# Designing a nanobody against a conserved Staphylococcaceae protein

How does a binder hold on to a surface where greasy and charged groups sit side by side? The site on this target, a conserved cytoplasmic protein from Staphylococcaceae, mixes exposed leucines, prolines and tyrosine with acidic and basic side chains. Covering the nonpolar parts risks taking water away from a neighbouring charge without giving it a partner.

The target sequence, possibly one domain of the protein: MNNEELESRLLLIKQSIDVLQEELAPNLKTKDLVLLRYGYNVDEIKQLNNYLFRLTTENKKITKSEIKSKLCEIRNLPEIPMGQVNDVLEGYRLTC

The starting nanobody, 118 residues long: QVQLVQSGGGLVQAGGSLRLSCAASVRGFYIAPMGWYRQAPGKQRELVADINYRGETHYADSGKGRFTISRDNAKNTVYLQMNRLKPEDTAVYYCHATLFGSEHNHAWGQGTQVTVSS

In silico complex, binder last:
Amino acid sequence: MNNEELESRLLLIKQSIDVLQEELAPNLKTKDLVLLRYGYNVDEIKQLNNYLFRLTTENKKITKSEIKSKLCEIRNLPEIPMGQVNDVLEGYRLTC
Amino acid sequence: QVQLVQSGGGLVQAGGSLRLSCAASVRGFYIAPMGWYRQAPGKQRELVADINYRGETHYADSGKGRFTISRDNAKNTVYLQMNRLKPEDTAVYYCHATLFGSEHNHAWGQGTQVTVSS
Repeated sequence: MNNEELESRLLLIKQSIDVLQEELAPNLKTKDLVLLRYGYNVDEIKQLNNYLFRLTTENKKITKSEIKSKLCEIRNLPEIPMGQVNDVLEGYRLTC
Repeated sequence: QVQLVQSGGGLVQAGGSLRLSCAASVRGFYIAPMGWYRQAPGKQRELVADINYRGETHYADSGKGRFTISRDNAKNTVYLQMNRLKPEDTAVYYCHATLFGSEHNHAWGQGTQVTVSS
């Protein structure tokens, strides 16, 4: 199976999961569903997990603004909406 | 490979309206979140609005109440309706998409100038 065929099959799977979630569990925001919905890749997930593990190990109080800044860095985007930050926090079972 | 082709933009007087369009020219791929960013001279590129595949929207405060993002999934096209434009809205507007199943994580449109005269 070539890369184009694999990517096409993965996209179809993602779309199917999105439809099922919308129809059956629209408010479900588990970690993997959130990461899939926003299109986090393997490297971004590694960076995010490492960051969040370090925060919990240091028992550090964090703000949503700090989380947003880090997610922008990880995702290589100038800005992300606060809704994405909120969904990531919910998926990882974190509060600020 | 996903390519984002922007249309719309131009010169408009304050109080006027513009509609920006961004079409994904890709066979067989879907783009999860799509959105609009803008960059004024000497400033960082900032988020204007985004919309996910389910149609959930988010707006930056600067355009809230004046800008509306919408999506036509059948055409892989996202729109930004900008009403009651102000000179402060003058910028190059960029379409953005987060790619799923691609070697590249992000796609950017070529940019379109929006100029709002007082």

All structures and effects described here were computed, and none was measured. Numbering runs sequentially along each chain and follows no antibody scheme.

In the starting model, the nanobody's framework residues Y37, R45, L47 and W108 lay along the target loop from L77 to P81. Y30 in CDR1 and R54 in CDR2 met Q15 and E22 on a target helix, while F100 in CDR3 sat among the target's L10, L11, K14 and L36. Every replacement below was made in the nanobody, and each trial was built on and compared with the baseline, the best design up to that point.

Trial 1. R54N + H96Y left predicted binding about where it was. R54 had rested against the target's E22, and H96 in CDR3 against the target's L77. The variant could not be placed reliably on the target, so what the shorter asparagine and larger tyrosine did remained unclear. The baseline stayed.

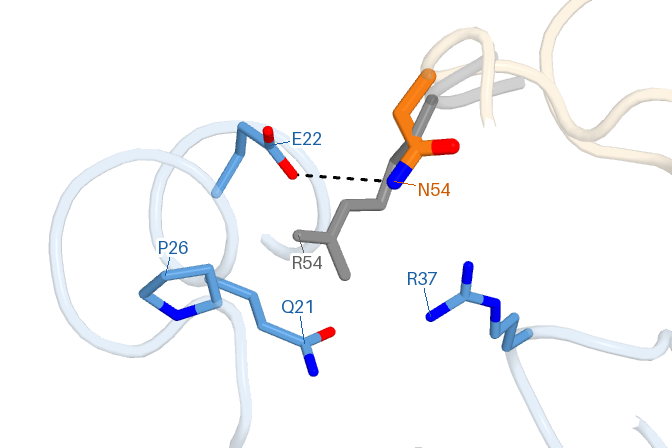
R54N beside target residues Q21, E22, P26 and R37, with the old side chain in gray, the new one in orange and the target's residues in blue. In every panel, a dashed line is a polar contact in that particular model; some don't hold up in repeat predictions, and the text doesn't count them.

Trial 2. G28N + Y30W + R54Y + N105Y was predicted to impair binding. In the baseline, G28 grazed the target's L11, Y30 and R54 lay along the same helix, and N105 in CDR3 hydrogen-bonded to the target's E44. The added aromatic bulk may have been hard to accommodate, but the variant's position was too uncertain to blame any one replacement.

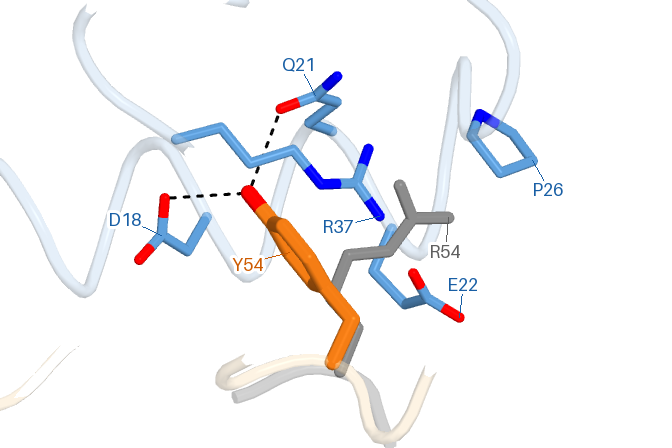
R54Y with target residues D18, Q21, E22, P26 and R37.

Trial 3. With Y30P + F100K, the prediction was again for impaired binding. Proline removed the ring that had met the target's Q15, and lysine put a positive charge where F100 had lain among leucines and the target's own K14. Either could have been costly, though no dependable model of the complex emerged to show it.

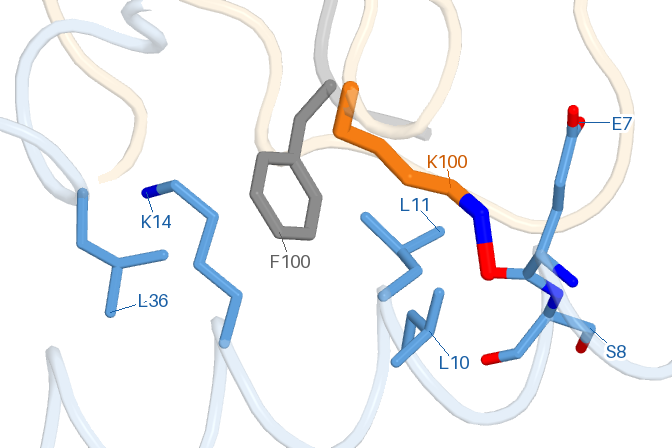
F100K with target residues E7, S8, L10, L11, K14 and L36.

Trial 4. F29A + R54G was predicted to improve binding greatly and became the baseline. Position 29 in CDR1 had no lasting contact with the target before or after, and G54 only brushed the target's D18 and E22. The gains appeared nearby: the nanobody's A32 reached target Y38, and its Y53 settled against target Q15 and V19. Removing two large side chains may have let the loops sit closer, although their separate contributions are unknown.

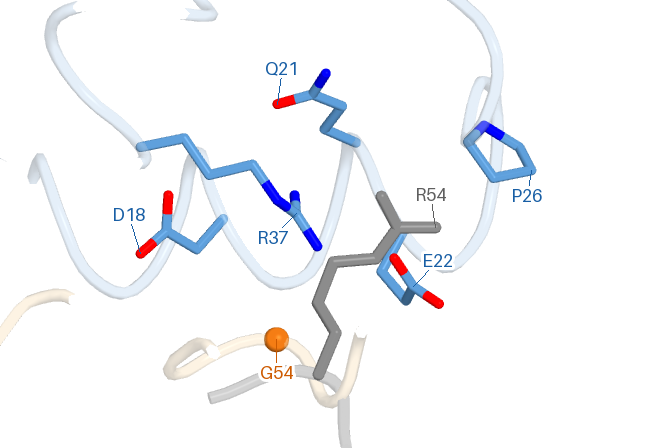
R54G with target residues D18, Q21, E22, P26 and R37.

Trial 5. P33E + H96I sharply impaired predicted binding. P33 in CDR1 had lain against the target's Y38, and H96 against the target's L77. The variant had no trustworthy placement. A carboxylate is plausibly a poor substitute for proline beside an aromatic ring, but the isoleucine could also have been responsible.

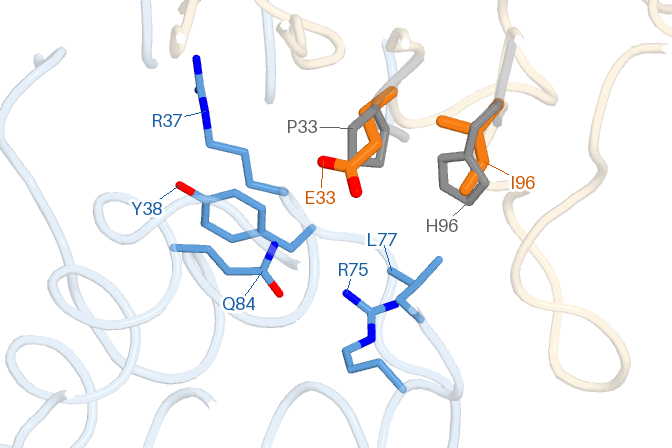
P33E + H96I, laid onto the earlier design's pose, with target residues R37, Y38, R75, L77 and Q84.

Trial 6. N52L brought a large predicted improvement in binding and was carried forward. The CDR2 asparagine had only skimmed the target's R37, whereas leucine fitted against the target's Y38. The variant came out ahead despite losing contacts between nanobody A32 and target Y38, and between nanobody H58 and target G83. As a lone replacement, it gave good evidence that this tyrosine favors a nonpolar neighbour at position 52.

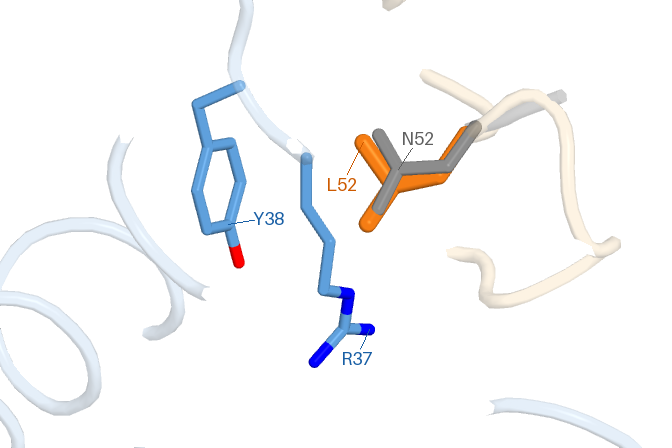
N52L with target residues R37 and Y38.

Trial 7. P33D + Y53K + H58L + H96F was predicted to impair binding severely. P33 had touched the target's Y38, Y53 its Q15, D18 and V19, H58 its Y38 and P81, and H96 its L77. None of the new side chains held a contact. The nanobody shifted, and its R45, D50 and T98 also lost their partners, so the damage could not be traced to a single position.

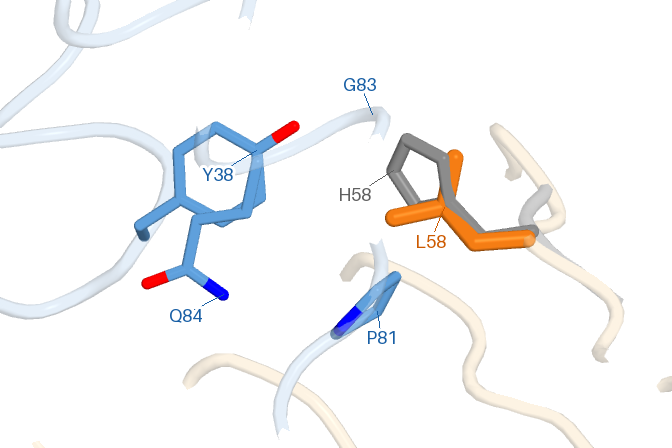
H58L with target residues Y38, P81, G83 and Q84.

Trial 8. H106N made no appreciable difference to predicted binding. The CDR3 histidine had hydrogen-bonded to the backbone of target R75 and leaned on target L77. Asparagine did both and added a bond to the backbone of target N76. That bond brought no evident advantage, perhaps because it merely replaced one to water, and the baseline kept histidine.

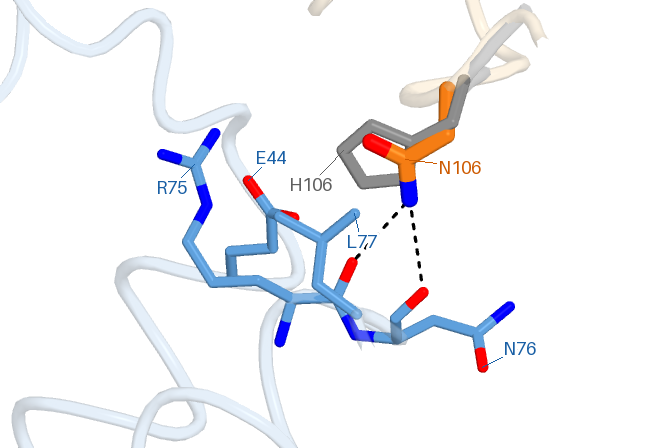
H106N with target residues E44, R75, N76 and L77.

Trial 9. After H104F, predicted binding was essentially unchanged. Neither side chain at this CDR3 position engaged the target consistently, so the more hydrophobic ring apparently had nothing to cover. Nanobody D50 lost its contact with target P81 at no obvious cost. The replacement was not kept.

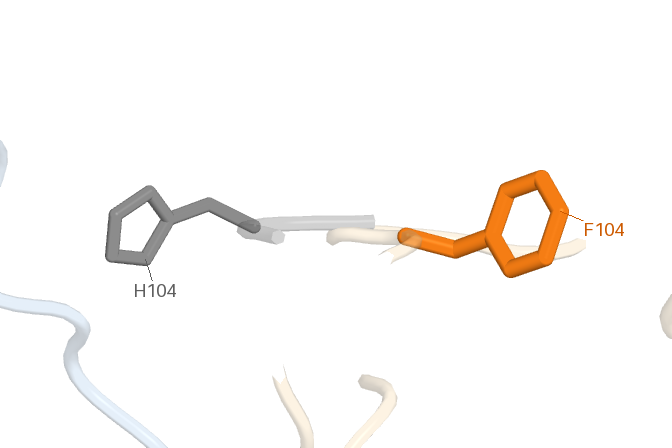
H104F, with the old binder laid onto the new pose and no target residue close enough to be drawn.

Trial 10. H58I was predicted to impair binding heavily. The CDR2 histidine had spanned the target's Y38 and P81, but isoleucine reached only P81. Nanobody L52 gained a contact with target R37, while D50 again left target P81. Since that same D50 loss had been tolerated in trial 9, the likelier cause was removing the flat, polar ring beside target Y38.

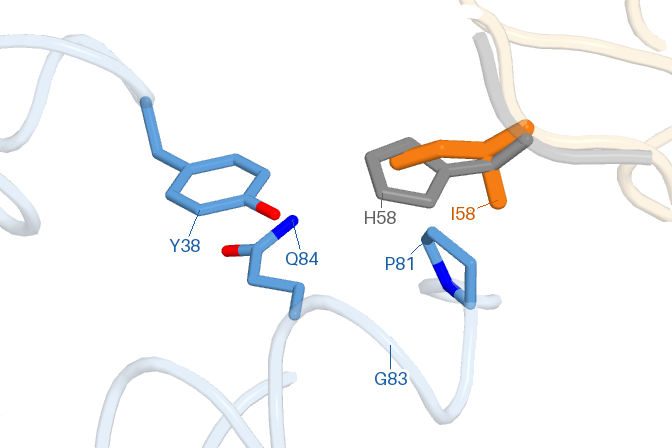
H58I with target residues Y38, P81, G83 and Q84.

Trial 11. Y53F + G101L improved predicted binding and formed the next baseline. F53 stayed against the target's Q15 and D18 but left V19. In CDR3, G101 had scarcely reached the target's E7, whereas leucine covered E7, L10 and L11. Meanwhile nanobody F100 gave up target L10, and D50 gave up target P81. The leucine's new nonpolar contact is an appealing explanation, but neither replacement was tested alone.

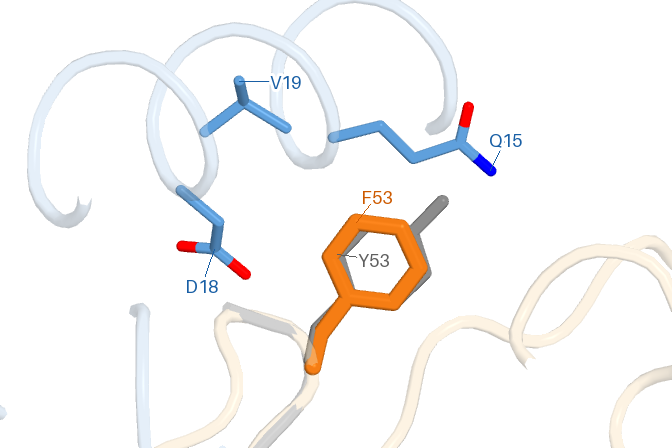
Y53F with target residues Q15, D18 and V19.

Trial 12. P33H was predicted to impair binding. Histidine touched the target's Y38 as proline had. The nanobody's T98 and N105 even gained hydrogen bonds to the backbone of target Y38 and G39, and D50 returned to target P81, although F53 lost target Q15. These contacts do not readily explain the decline.

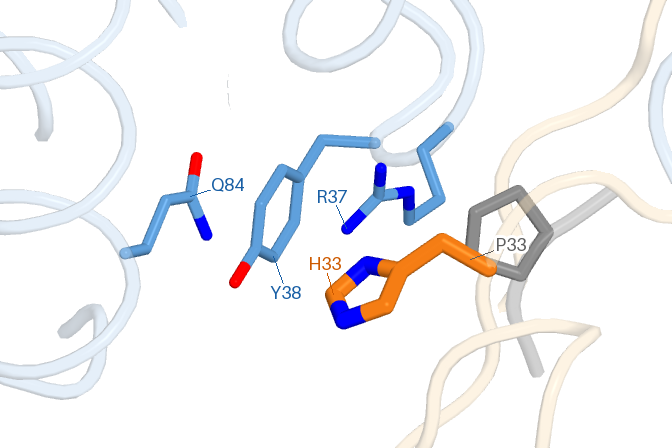
P33H with target residues R37, Y38 and Q84.

Trial 13. For F53Y + G54R + L101G + H106N, predicted binding fell below the baseline. Y53 hardly reached the target's D18, and G101 abandoned the patch at target E7, L10 and L11. R54 met target E22 and hydrogen-bonded to the backbone of target P26, but brought its positive charge near target R37. N106 behaved as in trial 8. Elsewhere, nanobody E56 lost a salt bridge to target K29, F100 lost target L11, and N105 lost a hydrogen bond to target N41. Suspicion falls mainly on the three reversions, since H106N had been harmless alone.

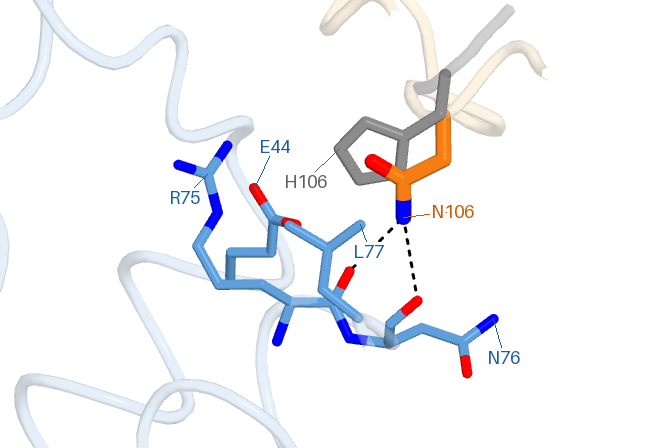
H106N with target residues E44, R75, N76 and L77.

Trial 14. H106N, now alone on the newer baseline, again had a neutral effect on predicted binding and was set aside. It made the same extra bond to the backbone of target N76. Target N41 exchanged its hydrogen bond with nanobody N105 for one with the backbone of E103, while E56 lost target K29 and L101 lost target L11. This pointed more firmly to the reversions as the trouble in trial 13.

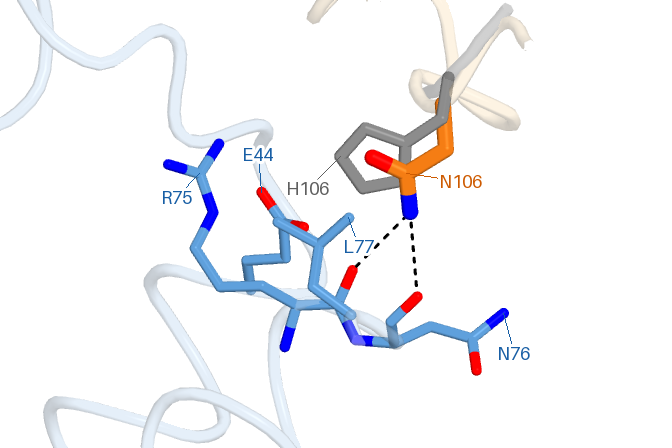
H106N with target residues E44, R75, N76 and L77.

Trial 15. F100S + L101R was predicted to bind about as well as the baseline, which was retained. Both positions left the target's leucine patch. S100 instead hydrogen-bonded to the backbone of target G39 and Y40, and the backbone of R101 bonded to target N41, which lost its bond to nanobody N105. Nanobody F53 regained target V19, and E56 approached the similarly charged target E22. CDR3 seemed able to trade its nonpolar contacts for polar ones on the nearby loop.

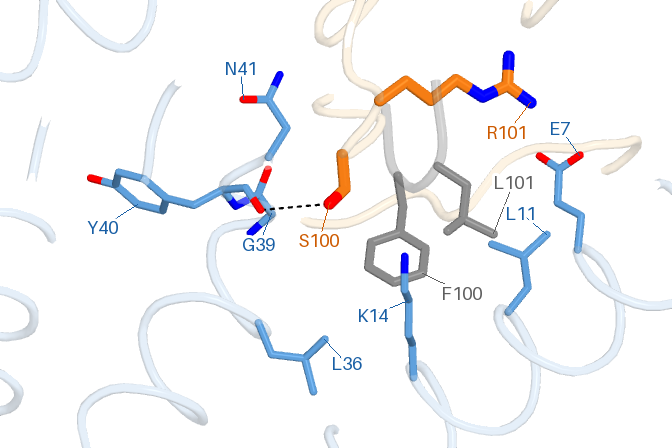
F100S + L101R with target residues E7, L11, K14, L36, G39, Y40 and N41.

Trial 16. Y30R + P33I + N105R + H106N was predicted to improve binding and took over as the baseline. Y30 had by now lost regular contact with the target, whereas R30 formed a salt bridge with target E7 and lay against L11. I33 kept the contact with target Y38. N105 had hydrogen-bonded to target N41 and E44; R105 stayed against N41, formed a salt bridge with E44 and bonded to the backbone of target G39, despite nearing the positive target R75. N106 made its familiar backbone bonds, and nanobody T98 left target G39. The new charge pairs plausibly helped, though only H106N had been isolated, and it had been neutral.

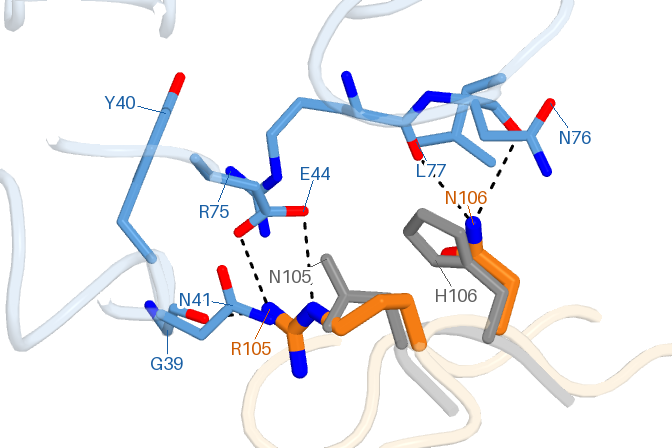
N105R + H106N with target residues G39, Y40, N41, E44, R75, N76 and L77.

Trial 17. H96L + T98E impaired predicted binding. Leucine preserved the contact with target L77, and E98 formed a salt bridge with target R75 where threonine had made only glancing contacts. However, nanobody W108 lost its hold on target L77. That loss, or the cost of stripping water from the glutamate, may have outweighed the new charge pair.

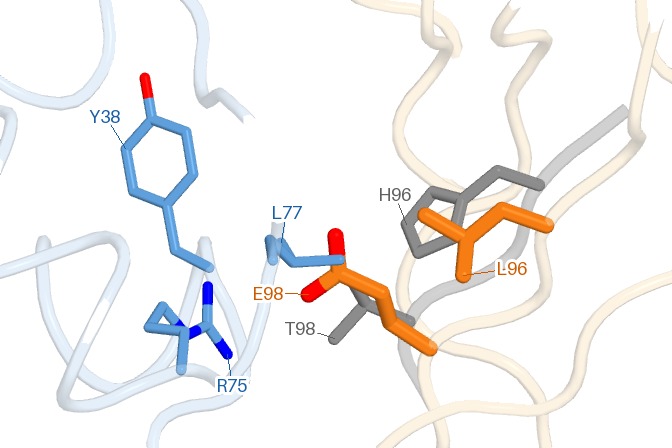
H96L + T98E with target residues Y38, R75 and L77.

The best design overall came from trial 16 and carried F29A + Y30R + P33I + N52L + Y53F + R54G + G101L + N105R + H106N. It was predicted to bind far better than the starting nanobody, with a confidently modelled interface.

The final sequence: QVQLVQSGGGLVQAGGSLRLSCAASVRGARIAIMGWYRQAPGKQRELVADILFGGETHYADSGKGRFTISRDNAKNTVYLQMNRLKPEDTAVYYCHATLFLSEHRNAWGQGTQVTVSS

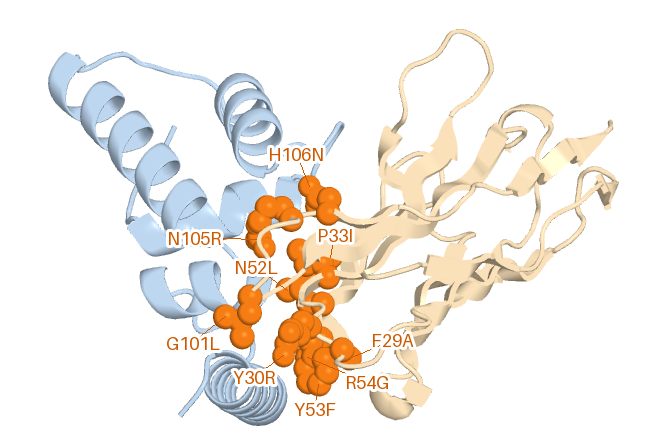
The whole final complex, with the target in pale blue, the binder in pale orange and the side chains that differ from the start as orange spheres.

Above all, the predictions favor a well-fitted surround for the target's Y38. Single replacements supported leucine at nanobody position 52 and histidine at 58, which in the final model also hydrogen-bonded to that tyrosine. Proline or isoleucine suited position 33. On the target's loop from L77 to P81, the nanobody's Y37, R45, L47, H96 and W108 made contacts present in both the first and final models, and look worth preserving.

Along the target helix, the favored designs had an aromatic residue at nanobody position 53, glycine at 54 together with alanine at 29, and nonpolar F100 and L101, although a polar pair there did about as well. Arginines at 30 and 105 matched the target's E7 and E44. Support for these choices came from combined replacements, while positions 104 and 106 were indifferent to the substitutions tried.

The predictions argue against isoleucine at nanobody position 58 and histidine at 33 and, less directly, against acidic residues at 33, a return to arginine at 54, and nonpolar residues at 96. They also caution against valuing a hydrogen bond or salt bridge for its own sake, since several variants gained one with no improvement in predicted binding.